Fitting an antibody to a charged, partly hydrophobic site on arginine–tRNA ligase

A surface that mixes hydrophobic and charged side chains poses a chemical problem: a binder must cover the nonpolar groups without leaving the neighbouring charges cut off from both water and a partner. The site considered here, on arginine–tRNA ligase from Eubacteriales, set phenylalanine, leucine and isoleucine among lysines and carboxylates, across helices and loops. The binder was an antibody Fv. All structures and outcomes below were predicted by a structural model and, though plausible, have not been verified by experiment.

The target sequence, possibly a single domain of the enzyme, was: MKTPGKVKLFLLTEKEETDLIGMLAAFPEEIRTAALTYDPSRITRYAIDLASCFHKFYNAHRVNCEDHALRDARVVLCNCVRIVIQNALTVLSVTAPERM

The starting antibody was: VH: DVQLQESGPSLVKPSQTLSLTCSVTGDSSTSGQVSWIRKFPGNRLEYMGYVNVAGDTNYNPSLKSRISITRDTSKNQYYLDLNSVTTEDTATYYCANQGYKYWGQGTLVTVSA VL: DIVLTQSPATLSVTPGNSVSLSCRASQSVYITVHWYQQKSHESPRLLIKYTKTLLSGIPSRFSGSGSGTDFTLSINSVETEDFGMYFCQQISELPLTFGGGTKLEIK

Backbone model:
């Protein structure tokens, strides 16, 4: 039976990939904790850490690799990282006072 | 630098549930993901299932609803339950990371009356 | 389920000679095949991922090739520590499946 082009996320098993997936999965709890503790610096630290994990992934692996199914999965991973970083920065810009 | 180790009973009676634990130590980068594989007498390997870092599971259809893979990430432990075993479930059971680079030593489980 | 057929079942070789082990898939798996070595009383050891990518620490005498349905593990100049079982695995479709293995033994 032919697969209709679904992305095979189970292929993302390298250390740098699983680290990123783990960080992405932690984002909702980081937002909740930052709100409960009135500590937006948690979101800043999270965004820096996520970007660091992404750089490790990018330096260690080729997104445009020979296996098209792995390539497609890696593209989804990269897009998720971009979206979460954008969301984190949006939260920070909403909470950052402009004075002086 | 990751170490995996299987533990549990070596003898299980037919119709009972086989329960195994995979304990993971070392590099925390593999935390939250484990696959279970078994090797039958005669050297046939069978993928049983996985739980990934996001908590999603996948099970081999050959095991249908008999299998359950769960985890306790605070203890870095992963659990295999296989219900309603028969003598055909006699095998060496391995846990491995989902990329299959790191494997436990394996534990032989015999199903016998 | 994708069936992987390994041949030969047993391969006898004198150390120093080269060998090739075959893995044939029942349908195309593109390049999504891993190779393992398993010695007596040990766990499987991943040698090659994605047909040809050698894992760190694996001797360069090991190499892999193929695509689609036909895959080969080659060992150039077999050494005594290479004897044991070899398995292929496809990771293209769930459930993941393994070949039946090839036993590499001393001639």
């Amino acid at each position: 039976m032919k697969t209709p082009g679904k992305v095979k996320l189970f292929l993302l098993t390298e250390k740098e990939e699983t680290d990123l997936i783990g960080m992405l999965a932690a984002f909702p709890e980081e937002i909740r904790t930052a709100a409960l503790t009135y500590d937006p610096s948690r979101i800043t630290r999270y965004a820096i850490d996520l970007a660091s994990c992404f750089h490790k992934f990018y330096n260690a692996h080729r997104v445009n690799c020979e296996d098209h199914a792995l390539r497609d999965a890696r593209v989804v991973l990269c897009n998720c990282v971009r979206i979460v970083i954008q969301n984190a920065l949006t939260v920070l810009s909403v909470t950052a006072p402009e004075r002086m | 630098d990751v170490q995996l180790q299987e533990s549990g009973p070596s003898l299980v009676k037919p119709s009972q549930t086989l329960s195994l634990t995979c304990s993971v130590t070392g590099d925390s980068s593999t935390s939250g993901q484990v696959s279970w594989i078994r090797k039958f007498p005669g050297n046939r390997l069978e993928y049983m299932g996985y739980v990934n870092v996001a908590g999603d599971t996948n099970y081999n259809p050959s095991l249908k609803s008999r299998i359950s893979i769960t985890r306790d990430t605070s203890k870095n432990q992963y659990y295999l339950d296989l219900n309603s075993v028969t003598t055909e479930d006699t095998a060496t059971y391995y846990c491995a990371n989902q990329g299959y680079k790191y494997w436990g030593q394996g534990t032989l489980v015999t199903v016998s009356a | 389920d994708i069936v992987l057929t390994q041949s030969p079942a047993t391969l006898s070789v004198t150390p120093g000679n080269s060998v090739s082990l075959s893995c044939r898939a029942s349908q195309s798996v593109y390049i999504t095949v891993h190779w393992y070595q398993q010695k007596s009383h040990e766990s499987p050891r991943l040698l090659i991922k994605y047909t040809k990518t050698l894992l760190s620490g694996i001797p360069s005498r090991f190499s892999g090739s193929g695509s689609g349905t036909d895959f080969t593990l080659s060992i150039n100049s077999v050494e005594t520590e290479d004897f044991g079982m070899y398995f292929c695995q496809q990771i293209s479709e769930l459930p993941l499946t393994f070949g039946g293995g090839t036993k590499l033994e001393i001639k």

Heavy- and light-chain residues carry the prefixes H: and L:, and target residues have no prefix. Numbering runs sequentially along each chain and follows no antibody scheme. Each design was made from, and compared with, the best sequence so far, called the parent sequence.

The first design changed L:Ser92 to Tyr in CDR-L3, where the serine's backbone formed a hydrogen bond with Lys8. Computed binding stayed about level, and the parent sequence was kept. The tyrosine preserved the backbone bond and rested against Lys8 and Ala69, but the neighbouring salt bridge from L:Glu93 to Lys8 disappeared. The changes may have offset each other, or neither may have mattered much.

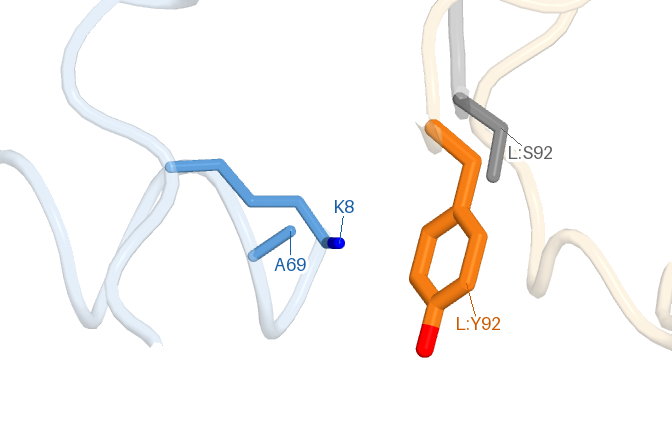
L:Ser92 to Tyr near Lys8 and Ala69, with the old side chain in gray, the new one in orange and target residues in blue. The close-ups each come from a single predicted structure, whose polar contacts are dashed; the description keeps to bonds found in a majority of the models.

In CDR-L2, the mutation of L:Tyr50 to Asn replaced a ring that lay against Asp67 and Leu70. It was predicted to diminish binding. The variant could not be placed reliably on the target, so its contacts were unknown, but a short polar amide would probably cover Leu70 less well than an aromatic ring.

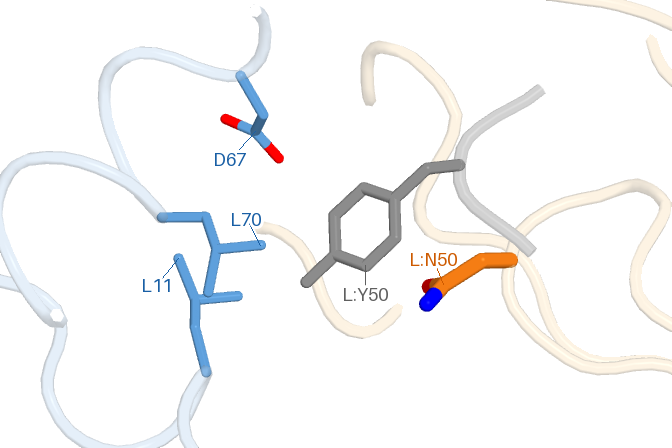
L:Tyr50 to Asn, shown with the target's Leu11, Asp67 and Leu70.

Changing L:Glu93 to Lys reversed the charge of the CDR-L3 residue that paired with Lys8. The modelled interaction got weaker. No dependable arrangement of the complex emerged, although repulsion between the new lysine and Lys8 was a plausible cause.

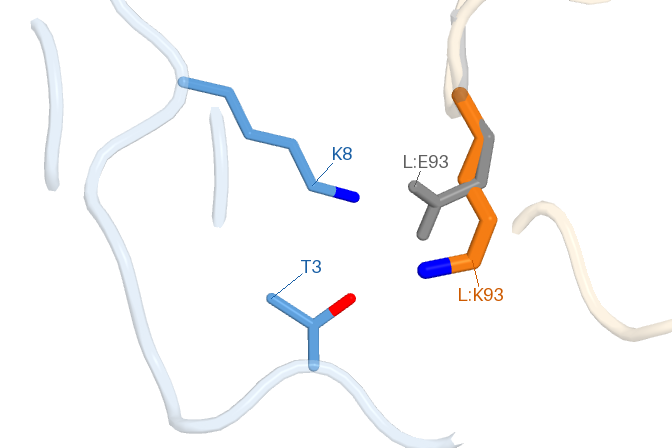
L:Glu93 to Lys, overlaid on the pose of the parent sequence, with Thr3 and Lys8.

The next design took L:Tyr30 to Asp in CDR-L1. The tyrosine had hydrogen-bonded to the backbone of Glu66 and leaned on Asp67. Computed binding went up sharply, and this design became the parent sequence. The contacts did not explain the gain, since the aspartate sat near the like charge of Asp67. Elsewhere, H:Val53 gained contact with Gly22, while H:Ser29 drew away from Lys15 and H:Gln98 lost both its hydrogen bond to the Phe10 backbone and its packing against Thr13. These distant changes suggested that the whole antibody had settled somewhat differently.

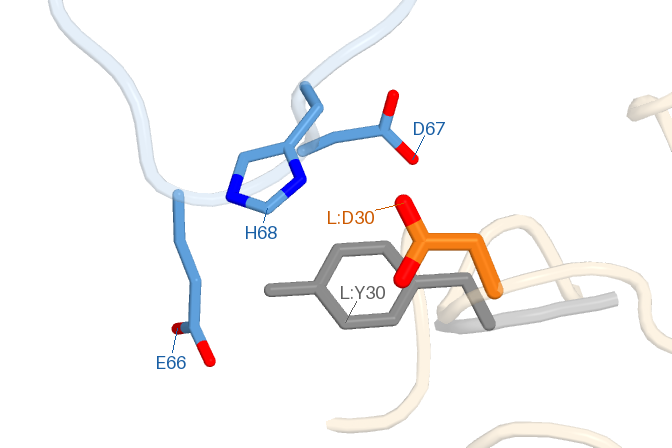
L:Tyr30 to Asp beside the target's Glu66, Asp67 and His68.

In the same loop, L:Thr32 to Leu put a hydrocarbon side chain in place of a hydrogen-bond partner of Asp67. The modelled interaction was essentially unchanged. The leucine fitted against Leu11 and Asp67, and new hydrogen bonds joined the backbones of H:Gly99 and Thr13 and linked L:Tyr50 to Glu14. In exchange, contacts of L:Tyr50 with Asp67, L:Ile91 with Leu11 and L:Ser92 with Lys8 were lost, apparently an even trade.

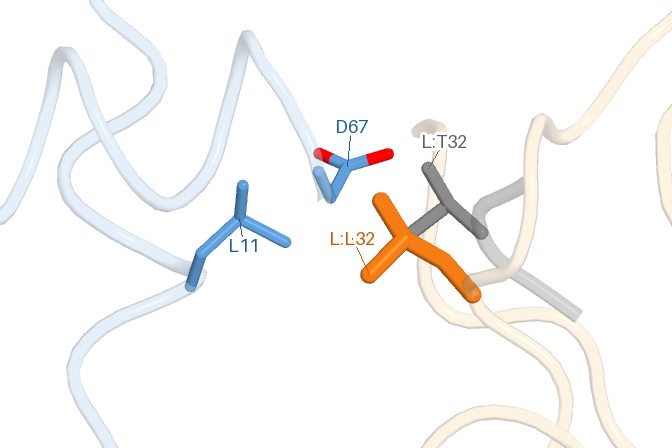
L:Thr32 to Leu, drawn with Leu11 and Asp67.

In CDR-H3, H:Gln98 to Tyr replaced a glutamine that by then only grazed Thr13 and Lys15. The mutation was predicted to boost binding and was carried forward. The tyrosine packed against Lys15, and H:Thr30 gained a hydrogen bond to Asp19. An aromatic ring offers a broad surface to the long methylene chain of a lysine, which probably suited this spot better than a flexible amide.

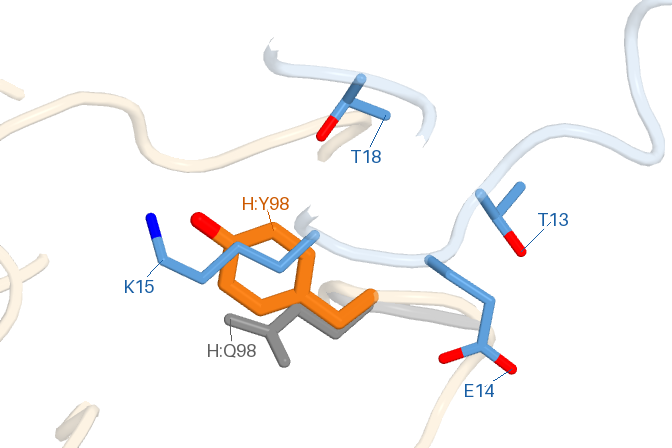
H:Gln98 to Tyr among the target's Thr13, Glu14, Lys15 and Thr18.

The mutation of H:Val53 to Thr exchanged a methyl group for a hydroxyl on a CDR-H2 side chain that nestled against Thr18 and Ile21. Computed binding went down steeply. The threonine made only glancing contact with Thr18, Ile21 and Gly22, and the bond from H:Thr30 to Asp19 was lost. Because valine and threonine have nearly the same shape, polarity was the likely cause: a hydroxyl gives up its water at a cost that a nonpolar surface cannot repay.

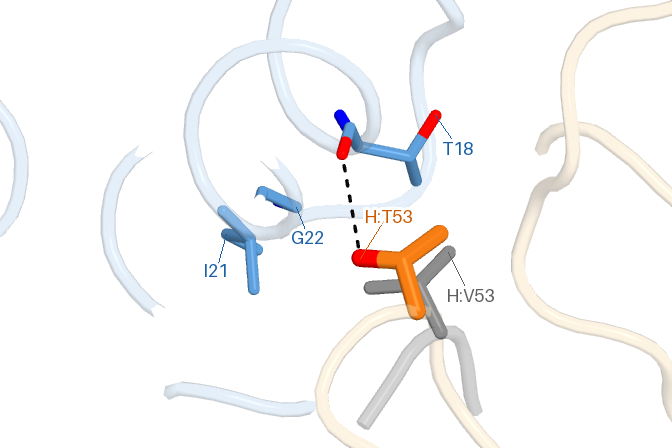
H:Val53 to Thr with Thr18, Ile21 and Gly22 of the target.

Also in CDR-H2, H:Tyr50 to Phe removed the hydroxyl from a ring that lay on Phe10. This was expected neither to help nor to hurt, and the tyrosine stayed. Phenylalanine met Phe10 as well, suggesting that the ring made the contact and the hydroxyl added little.

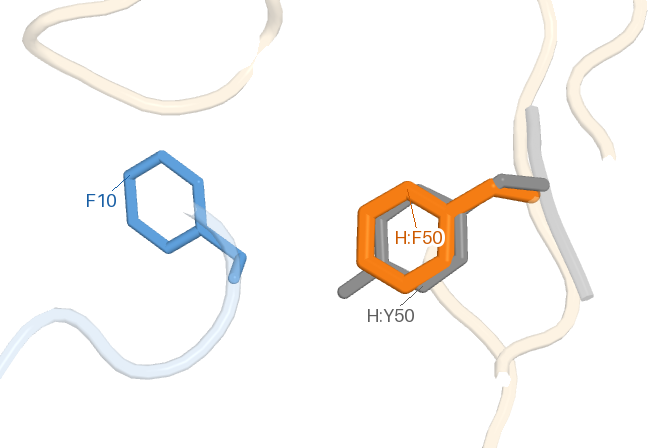
H:Tyr50 to Phe next to the target's Phe10.

Another design changed L:Thr32 to Lys, again replacing the threonine that hydrogen-bonded to Asp67. The modelled interaction weakened. The lysine did form a salt bridge with Asp67 and packed against that residue and Leu11, while the bond from L:Ser92 to Lys8 was lost. Leucine had lost the same bond without a net penalty, so the cost may have come from confining a charged group near Leu11, with too little return from the ion pair.

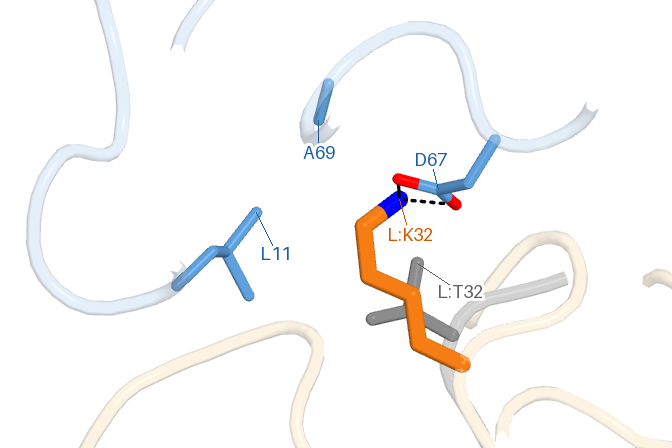
L:Thr32 to Lys, shown with Leu11, Asp67 and Ala69.

With L:Asp30 to Glu, the acidic side chain near Asp67 was lengthened by a methylene group. This was predicted to diminish binding greatly. The glutamate also lay close to Asp67, so the contacts did not distinguish the two acids. Its longer reach may have worsened the repulsion or the fit; negative charge alone evidently did not account for the advantage of aspartate over tyrosine.

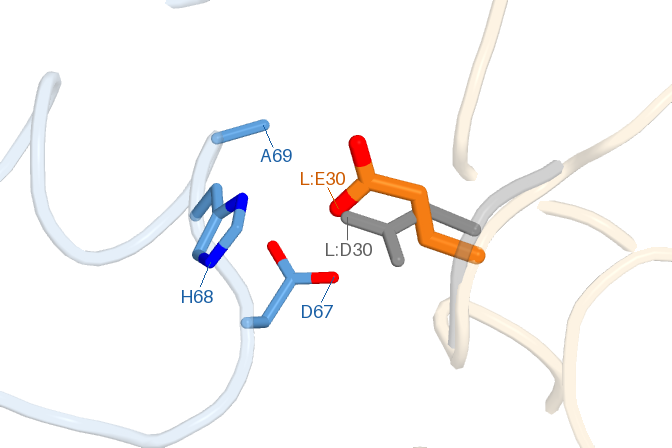
L:Asp30 to Glu beside Asp67, His68 and Ala69.

In CDR-H1, H:Gly32 to Leu added a branched side chain where the glycine had just brushed Thr18. Computed binding fell a long way. The model gave no trustworthy placement for this variant. Leucine may have been too large for the space facing the target helix, or the loop may have needed the backbone freedom of glycine.

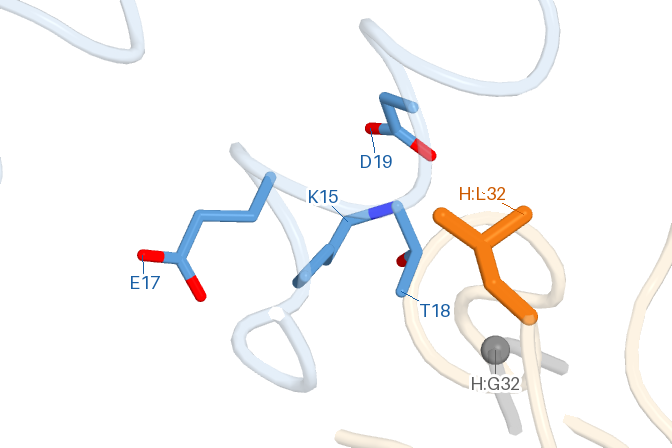
H:Gly32 to Leu, overlaid on the pose of the parent sequence, with Lys15, Glu17, Thr18 and Asp19.

The mutation of H:Asp27 to Glu extended a CDR-H1 residue that had no lasting contact with the target. It made no appreciable difference to predicted binding. The glutamate only just reached Lys15, probably too loosely for their opposite charges to contribute much.

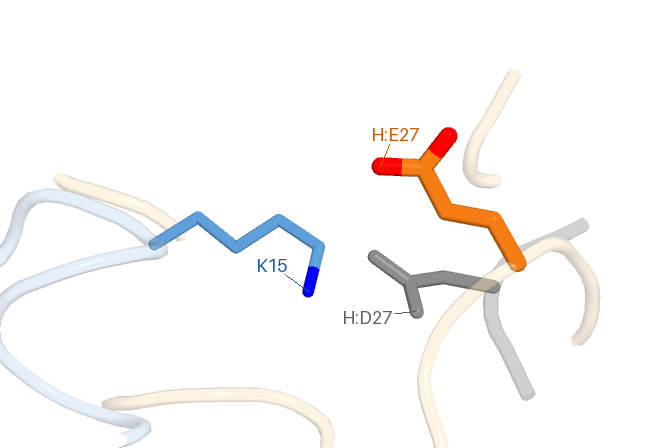
H:Asp27 to Glu and the target's Lys15.

In CDR-L3, L:Ile91 to Val trimmed a side chain that sat against Leu11. Computed binding held roughly steady, and the isoleucine was retained. Valine touched Phe10 and Leu11 only lightly, and the bond from H:Thr30 to Asp19 disappeared. That bond therefore seemed to be worth little, which supported local packing as the explanation for the earlier results at H:Tyr98 and H:Val53.

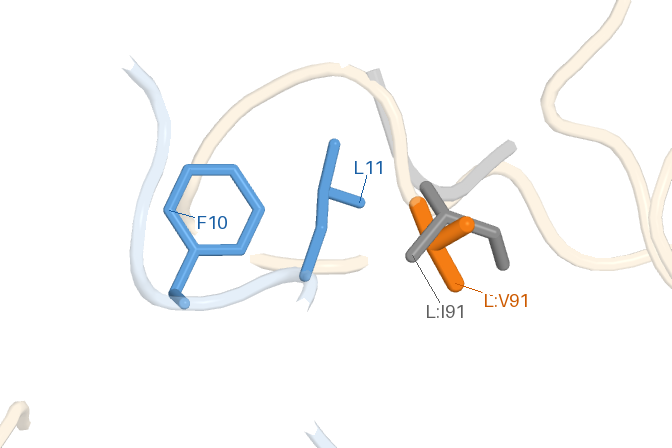
L:Ile91 to Val, drawn with Phe10 and Leu11.

Changing L:Glu93 to Asn put a neutral amide in place of the salt-bridge partner of Lys8. The modelled interaction remained about as strong. The asparagine scarcely reached Lys8 and Phe10, so the bridge appeared dispensable, as ion pairs exposed to water often are. The earlier penalty for lysine thus more likely reflected the added positive charge than the missing carboxylate.

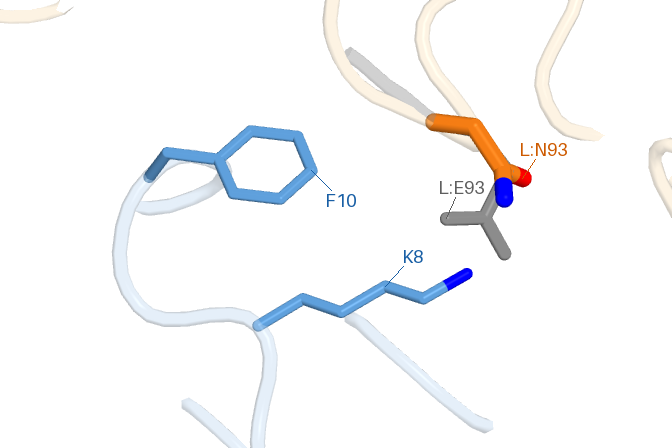
L:Glu93 to Asn near the target's Lys8 and Phe10.

In CDR-H2, H:Ala54 to Leu enlarged a residue that had made no consistent contact with the target. The mutation was expected to help, and it entered the parent sequence. The leucine reached Ile21, which the adjacent H:Val53 already touched, and probably extended this hydrophobic patch by shielding more of it from water.

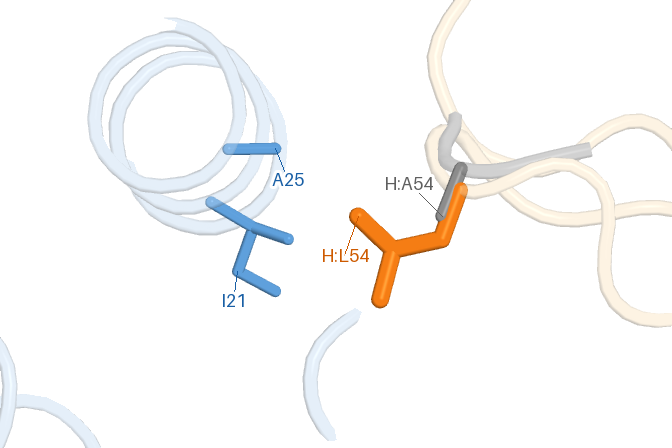
H:Ala54 to Leu with Ile21 and Ala25.

Nearby, H:Asn52 to Tyr placed a ring at another position without a persistent target contact. Computed binding went down. Yet the tyrosine hydrogen-bonded to the backbones of Leu9 and Leu12 and lay against Ile21, while H:Asp27 gained a salt bridge to Lys15 and H:Ser29 a hydrogen bond to Asp19. These additions left the decline unexplained. The ring may have strained the loop, or the asparagine may have helped to hold its shape.

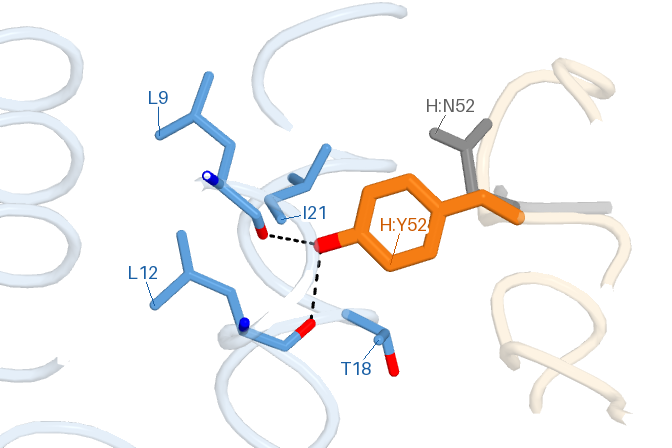
H:Asn52 to Tyr among Leu9, Leu12, Thr18 and Ile21.

The mutation of H:Ser29 to Gln lengthened a CDR-H1 side chain in faint contact with Asp19. Predicted binding hardly moved, and the parent sequence stood. The glutamine found no stable partner on the target and presumably remained in solvent.

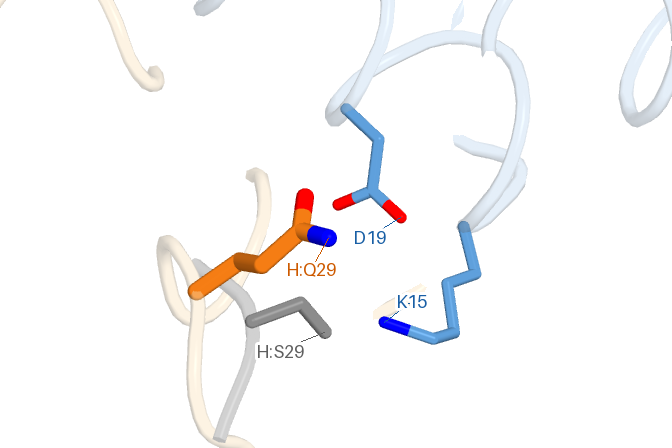
H:Ser29 to Gln, shown with Lys15 and Asp19.

The best design overall combined L:Tyr30 to Asp, H:Gln98 to Tyr and H:Ala54 to Leu. Its modelled interaction was far stronger than that of the starting antibody, and its interface was predicted with confidence.

Its sequence was: VH: DVQLQESGPSLVKPSQTLSLTCSVTGDSSTSGQVSWIRKFPGNRLEYMGYVNVLGDTNYNPSLKSRISITRDTSKNQYYLDLNSVTTEDTATYYCANYGYKYWGQGTLVTVSA VL: DIVLTQSPATLSVTPGNSVSLSCRASQSVDITVHWYQQKSHESPRLLIKYTKTLLSGIPSRFSGSGSGTDFTLSINSVETEDFGMYFCQQISELPLTFGGGTKLEIK

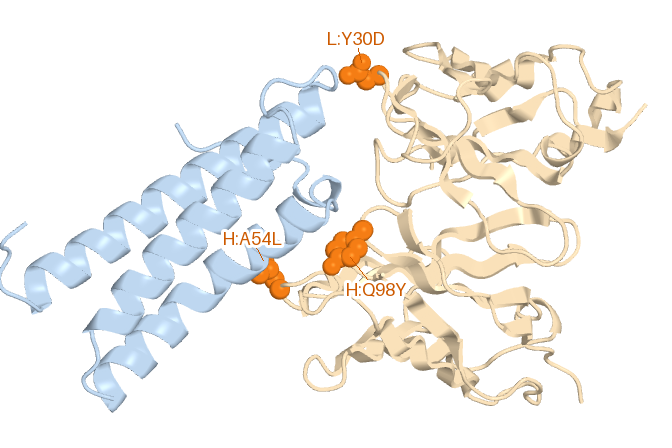
The final complex, with the target in pale blue, the antibody in pale orange and the side chains that differ from the start as orange spheres.

Against this target, the predictions favored nonpolar and aromatic contact along the helices: H:Val53 on Thr18 and Ile21, H:Leu54 on Ile21, H:Tyr98 on Lys15, and L:Tyr50 on Leu70 and the nearby loop residue Asp67. Phe10 was covered by L:Leu94 and H:Tyr50, where phenylalanine served equally well, and either isoleucine or valine was accepted at L:91. Aspartate in particular was preferred at L:30, for reasons the contacts did not reveal. Salt bridges from L:Lys49 to Glu14 and L:Lys52 to Glu66 persisted, as did the packing of L:Ile31 against Glu66 and Asp67, but their contributions were not tested.

The predictions disfavored a polar group at H:53, a small amide at L:50, bulk at H:32 or H:52, and lysine at L:32 or L:93, both of which tolerated a neutral replacement. They did not reliably reward additional hydrogen bonds or salt bridges, and instead favored preserving the existing hydrophobic contacts and extending them where there was room.